# Reading the interface between a nanobody and the protease Prp

The target is the ribosomal processing cysteine protease Prp from Oscillospiraceae, or possibly one domain of it. The site combines a helical face with neighboring strands and a loop, and the binder is a 113-residue nanobody.

Target sequence: MICADFFRNEHDRLVGFRITGHAGYADYGEDVCCASVSSAVMLTANTVTEAFKIKADVAVEENEIILRLENDSSEEGDKLILGLLTHLYFLAEEFSGRIKVTVRDN

Starting nanobody: QVQLQESGGGLVQAGGSLRLSCAASGNLRSLGIVGWYRQAPGKEREFVAAIFYRGVTKYADSVKGRFTISRDNAKNTVYLQMNSLKPEDTAVYYCASTVNGYWGQGTQVTVSS

Computed backbone of the complex, before any changes:
Amino acid sequence: MICADFFRNEHDRLVGFRITGHAGYADYGEDVCCASVSSAVMLTANTVTEAFKIKADVAVEENEIILRLENDSSEEGDKLILGLLTHLYFLAEEFSGRIKVTVRDN
Amino acid sequence: QVQLQESGGGLVQAGGSLRLSCAASGNLRSLGIVGWYRQAPGKEREFVAAIFYRGVTKYADSVKGRFTISRDNAKNTVYLQMNSLKPEDTAVYYCASTVNGYWGQGTQVTVSS
């Protein structure tokens, strides 16, 4: 099961995410659910850091992808992460029981 | 842990309206995303509508324009206003939050033709 945790600050801005059970590396390809999540997460991370040049701490491991915005007041960063949150929320309905989306205060 | 309780179901004629309530035991802001889902006999549970903690709403195509999701932070309650009801809307309706993934017992909605 993929666990997608999204972090919001006290002002309801999204400031990061942690995706576990899918690392975007070795297990890619055989599972459409894992492929769909990994693709969306990497697109989001690359758009944040490379297209928008938003400073963020990004860690990619075999079963874990973490992104944390350095500036928790970034409006563009917030909207980009919201796009991923929304996308994964609906993917969880398509892949019932395969994805869990949680919003956490941080 | 926040708990959710559905109410407001009942029997209604086609074309009628009902308002469902999802009452939270805690601060509504802490719920993250609150979604409404439904399950008809012999069918899989399906998404109906969701309200995000910043007020953004999303709807299934089958209910767009007929259903409205809203929240009242003072009452710690999320509402689903269902208008122009059709027999195919007959189901048990559940609410759930992304914070705890908890599902209530549901509330029955029956739409007679």

All structures and outcomes here come from computation, and none from experiment. Numbering runs sequentially along each chain rather than following an antibody scheme.

The target's helical face presents D78, K79, L82, L85, T86, Y89, F90 and E93. Its strands contribute R8 and V101 to V103, and its loop H11 to L14. At the start, the nanobody's I33, Y37, A50 and T98 gather around target Y89, while F47 and K58 meet target F90, and R29 forms salt bridges with target D12 and D105. Each mutant is built from the running best and compared with it.

1. What does F52->N + T57->I in CDR2 do to the starting design? Computed binding goes up sharply. F52 lay against target L82 and T86, whereas N52 keeps the L82 contact and hydrogen-bonds to T86, whose hydroxyl suits a polar partner. Position 57 has no lasting target contact as either residue. The pose shifts, and binder R29 trades its salt bridge with target D12 for one with D78 and a hydrogen bond to the D12 backbone. The bond to T86 is a plausible cause, though neither swap is tested alone. Both carry forward in the new running best.

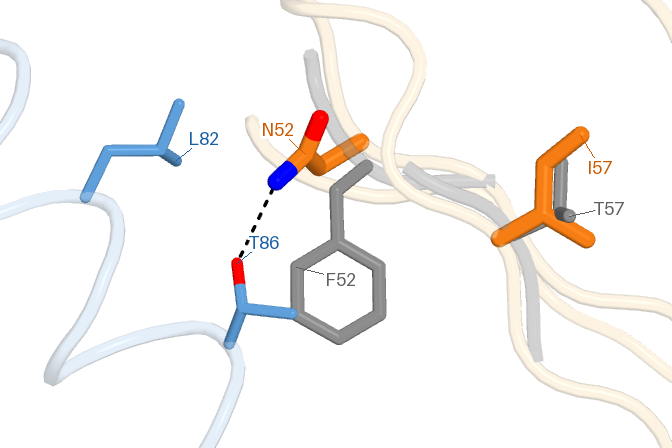
F52->N + T57->I near target L82 and T86, with the old binder laid onto the new pose; in close-ups, old side chains are gray, new ones orange and target residues blue. The close-ups each come from a single predicted structure, whose polar contacts are dashed; the text counts only contacts that most of the models share.

2. How does N52->H + Y53->F, also in CDR2, compare? It ranks lower. N52 and Y53 hydrogen-bonded to target T86 and D78 and both touched L82. In a shifted pose, H52 meets target L85 and Y89, while F53 moves to R8, D12, L14 and V103. The new packing apparently fails to repay what is lost, and the running best stays.

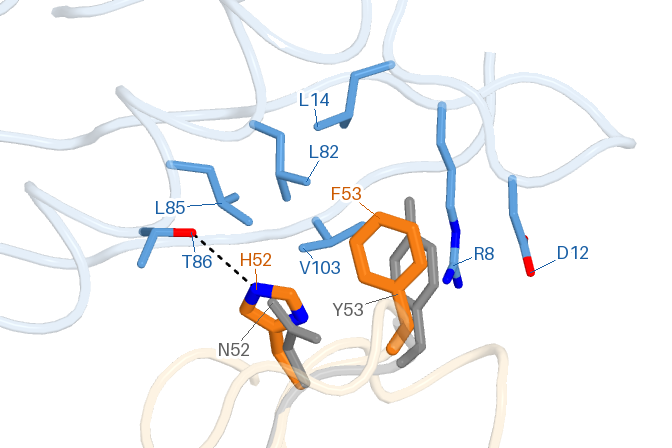
N52->H + Y53->F, old binder laid onto the new pose, with target R8, D12, L14, L82, L85, T86 and V103.

3. What follows from K58->G in CDR2? The swap is predicted to destabilize the complex greatly. Lysine rested against target F90, which glycine hardly reaches. The pose moves, and binder R29 returns from target D78 to D12. Lysine's long hydrocarbon stem probably makes a useful cover for the aromatic ring.

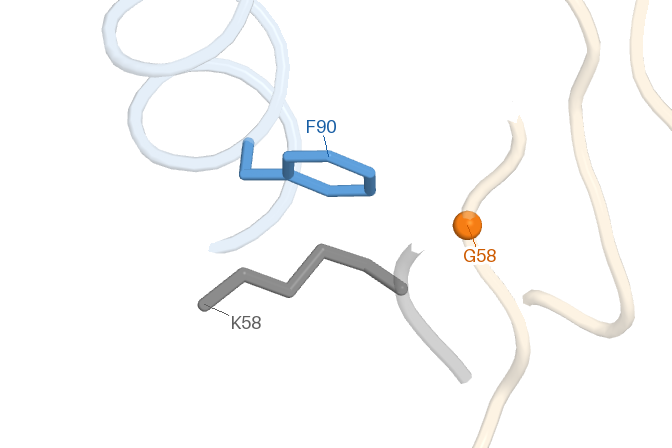
K58->G beside target F90.

4. And N52->G + K58->R in the same loop? This mutant ranks far lower. R58 still lies against target F90, but G52 gives up the L82 contact and the T86 hydrogen bond. Binder R29 and S30 also lose their hold on target D12 and R8. Removing the asparagine may be the larger harm, but the pair cannot be separated.

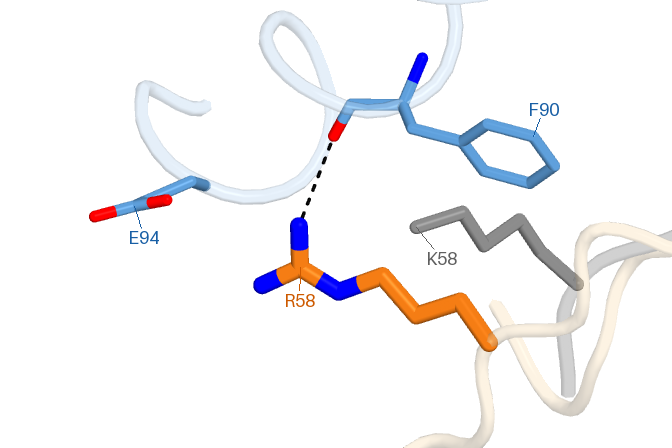
K58->R with target F90 and E94.

5. How does S30->W + I33->Y in CDR1 fare? It underperforms badly in silico. S30 made a backbone hydrogen bond with target R8, and I33 sat against Y89 and F90. The mutant cannot be placed reliably, so its contacts are unknown. Either larger ring might crowd the interface.

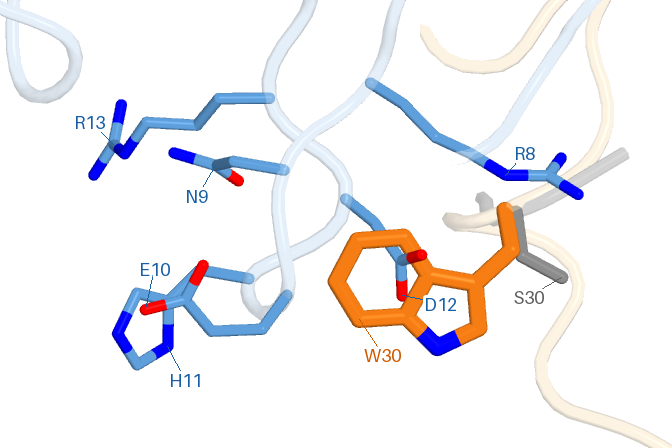
S30->W laid onto the earlier pose, with target R8 through R13.

6. What happens with G35->F at the end of CDR1? Computed binding drops steeply. Glycine only grazed target Y89. Phenylalanine reaches target E93, a poor partner for a nonpolar ring, and the pose shifts, taking binder R29 away from target D78. The added bulk seems to displace the binder.

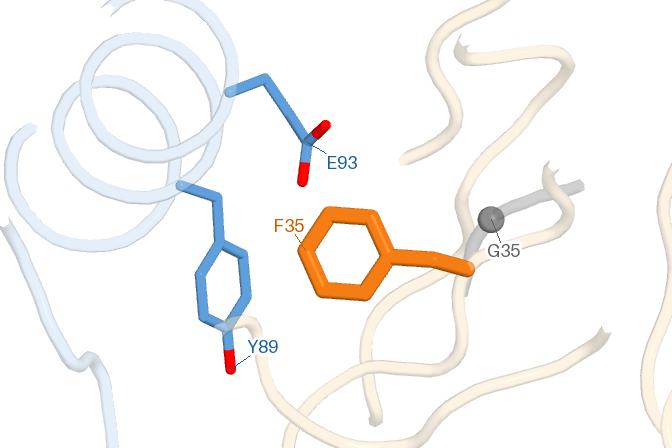
G35->F with target Y89 and E93.

7. Where does T98->F in CDR3 rank? It falls far below the running best. Threonine only brushed target Y89 and V101, and with phenylalanine no dependable pose emerges. A light contact need not mean there is room for a ring.

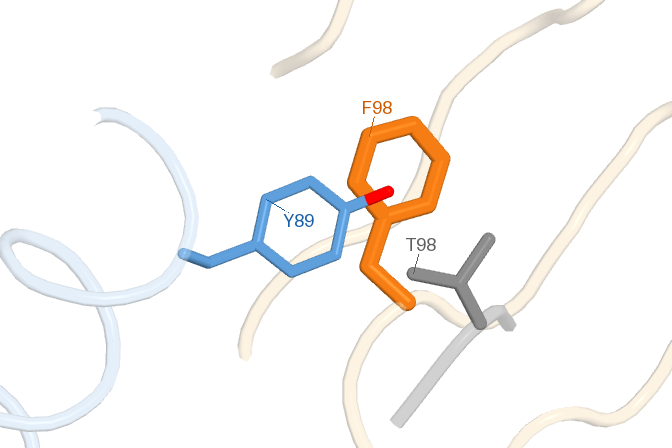
T98->F beside target Y89.

8. What is the effect of Y53->D in CDR2? It is predicted to destabilize the complex severely. Tyrosine hydrogen-bonded to target D78 and leaned on L82. Aspartate scarcely touches L82, and binder R29 loses its salt bridge with D78. Reduced packing and a negative charge near target D78 and D12 could both contribute.

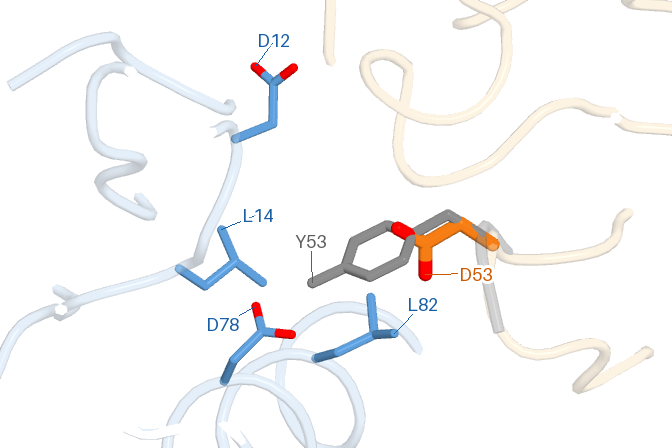
Y53->D with target D12, L14, D78 and L82.

9. What about Y53->W at that position? Computed binding goes down by a wide margin. No trustworthy pose replaces the one in which tyrosine met target D78 and L82. The broader indole may not fit between the target's helix and loop.

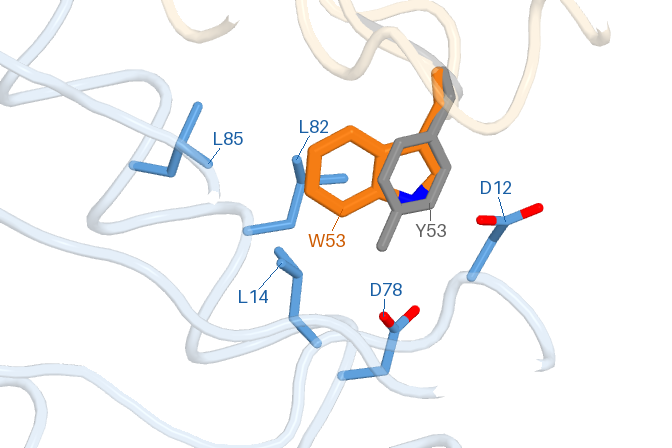
Y53->W laid onto the earlier pose, with target D12, L14, D78, L82 and L85.

10. How does N100->L in CDR3 perform? The mutant ranks much lower. Asparagine hydrogen-bonded to target R8, which leucine's side chain cannot do despite its similar size. The new pose is uncertain, but the result suggests that R8 needs a polar partner.

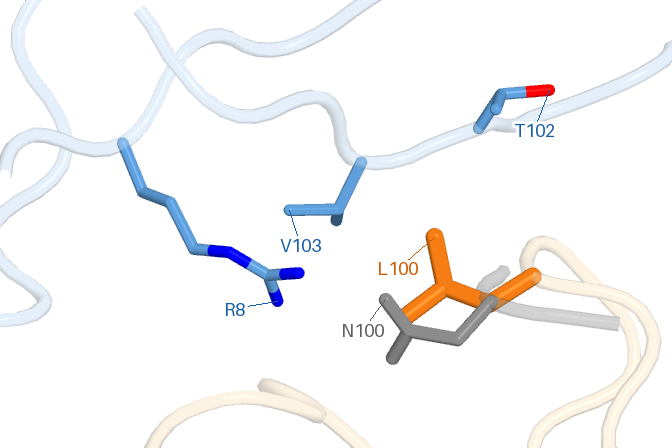
N100->L laid onto the earlier pose, with target R8, T102 and V103.

11. What comes of G35->F + K58->F, spanning CDR1 and CDR2? The pair underperforms heavily in silico. G35 was close to target Y89 and K58 lay on F90, but the mutant has no credible placement. Since G35->F is very costly alone, this says little about phenylalanine at 58.

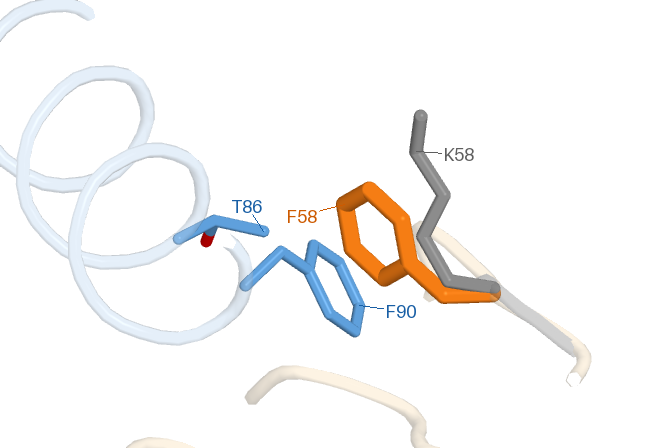
K58->F laid onto the earlier pose, with target T86 and F90.

12. And S30->Y + V99->H, in CDR1 and CDR3? Computed binding falls a long way, and the pose is unresolved. S30 bonded to target R8 through the backbone. V99 nestled against target Y89, V101 and V103 and shared a backbone hydrogen bond with V103. Polar histidine may suit that greasy patch poorly, though the tyrosine could equally be responsible.

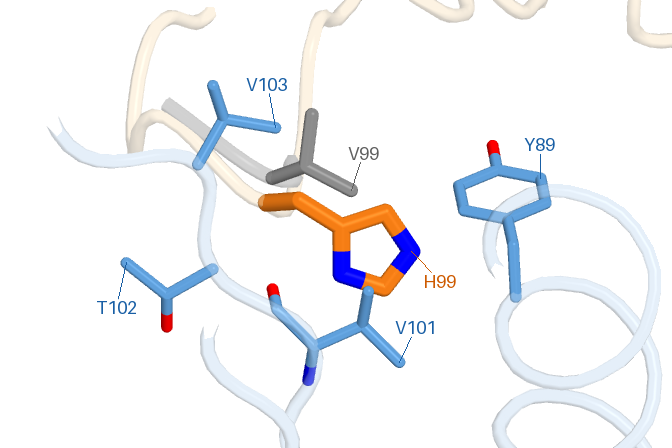
V99->H laid onto the earlier pose, with target Y89, V101, T102 and V103.

13. What does R54->E in CDR2 do? It is predicted to stabilize the complex. Arginine formed salt bridges with target E75 and D78 and touched K79 and L82, sitting near K79's positive charge. Glutamate keeps the L82 contact but loses those bridges and lies near the like-charged D78. Binder I33 gains contacts with target L85 and T86. That packing and relief from K79 repulsion may help, though the contacts do not fully explain the gain. E54 joins the running best.

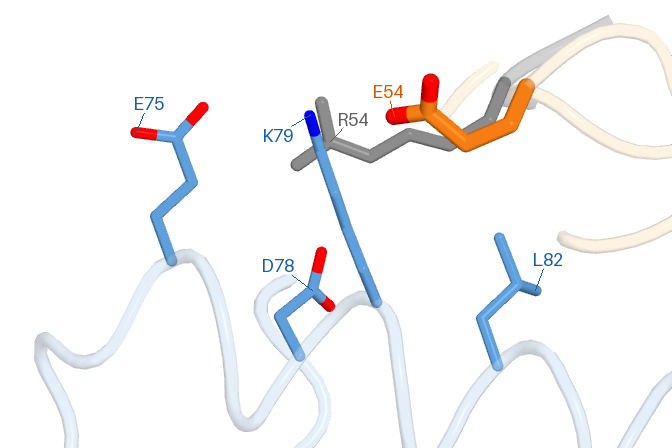
R54->E with target E75, D78, K79 and L82.

14. How does G35->L in CDR1 compare with this running best? It ranks far lower. Leucine makes fuller contact with target Y89 than glycine did, but binder A50 loses Y89, F47 loses target E93 and V56 loses target T86. Although other contacts form, bulk here seems to unsettle the neighbors, much as phenylalanine disturbed the pose.

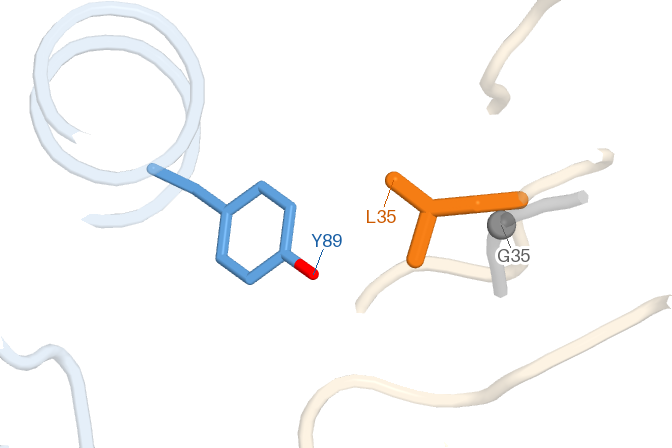
G35->L beside target Y89.

15. What happens with V56->W in CDR2? Computed binding stays about level. Valine touched target T86, and tryptophan keeps that contact while reaching G83. There appears to be room for a ring but little reward, so V56 remains.

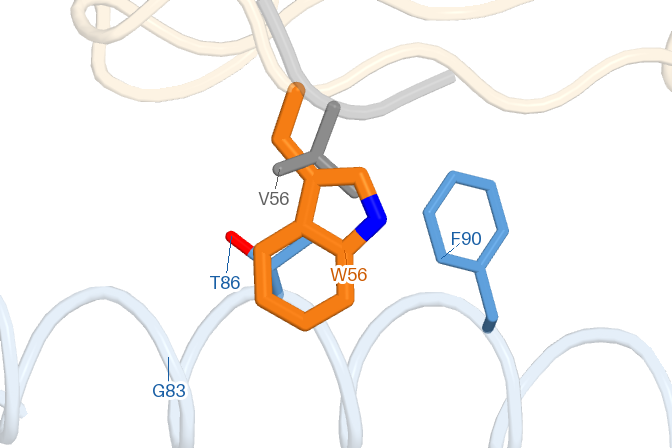
V56->W with target G83, T86 and F90.

16. How does Y53->P in CDR2 fare? It ranks about the same. Proline retains the target L82 contact without the D78 hydrogen bond. Binder R29 lets go of target D12, while N52 lies closer against T86 and T98 gains a hydrogen bond to Y89. Tyrosine's bond thus looks dispensable, perhaps because these gains or proline's rigidity compensate. The running best keeps Y53.

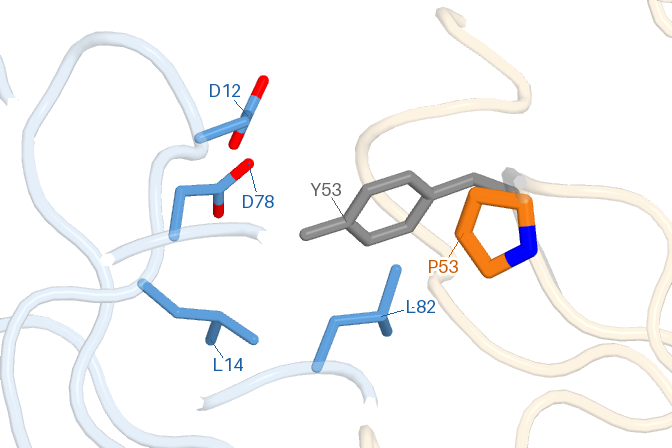
Y53->P with target D12, L14, D78 and L82.

17. What follows from R29->G + Y53->H, in CDR1 and CDR2? The mutant underperforms in silico. R29 held target D12 and formed a salt bridge with D78, whereas glycine makes no stable contact. H53 still touches target L82 but lacks the D78 bond, and binder N52 slips off L82. Because proline is tolerated without that bond, losing R29 is a reasonable but unproven explanation.

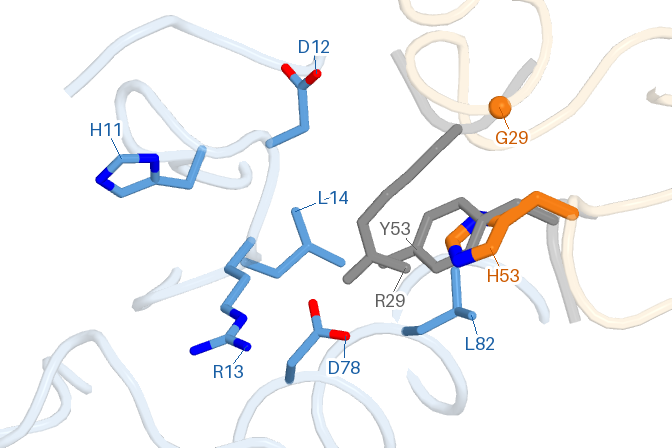
R29->G + Y53->H with target H11 to L14, D78 and L82.

18. Where does V34->I + E54->Y, in CDR1 and CDR2, rank? It comes out lower. Position 34 has no persistent target contact before or after. Y54 replaces the like-charge encounter with target D78 with a hydrogen bond and touches K79 and L82, but binder R29 loses target D12 and N52 loses L82. Those losses may outweigh the local gain, and either swap could cause them.

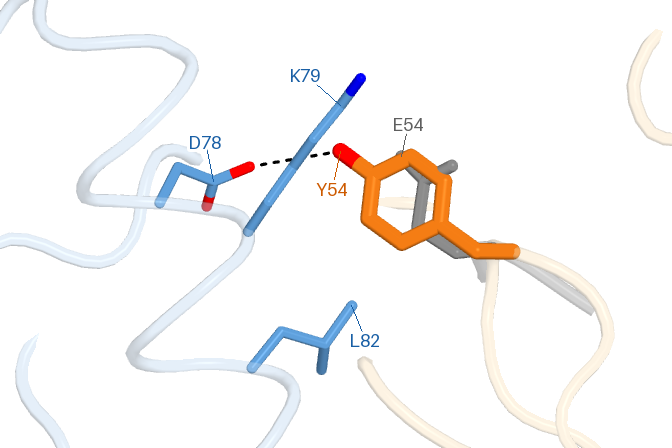
E54->Y with target D78, K79 and L82.

The best design overall is mutant 13, which carries F52->N + T57->I + R54->E. It ranks far above the start, and its modelled interface is confident.

Final nanobody: QVQLQESGGGLVQAGGSLRLSCAASGNLRSLGIVGWYRQAPGKEREFVAAINYEGVIKYADSVKGRFTISRDNAKNTVYLQMNSLKPEDTAVYYCASTVNGYWGQGTQVTVSS

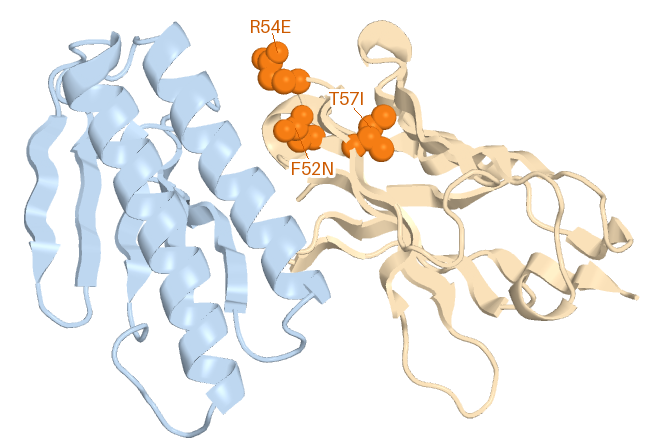
The final complex, with the target pale blue, the binder pale orange and side chains that differ from the start as orange spheres.

What does this target want from a binder? The predictions favor close coverage of its helical face by modestly sized side chains. Binder I33 and A50 provide nonpolar contact with target Y89, and Y37 hydrogen-bonds to it. A small polar residue at 52, here asparagine, suits target T86, and the long stem of K58 covers target F90. At 53, tyrosine and proline serve about equally against target L82. At 54, glutamate is favored over arginine despite the nearby target D78.

At the edges, the favored design places a positive R29 by target D12 and D78, a compact hydrophobic V99 against target V101 and V103, and S30 and polar N100 by target R8. The evidence for 29, 30, 33, 52 and 99 comes only from paired swaps and is less certain.

The predictions argue against bulk at binder position 35, a large ring at 98, aspartate or tryptophan at 53, glycine at 58 and leucine at 100. Mutants with large aromatics at 30 or 33 also fare poorly, while tryptophan at 56 is tolerated without benefit. An added contact is best judged alongside the neighboring contacts it displaces.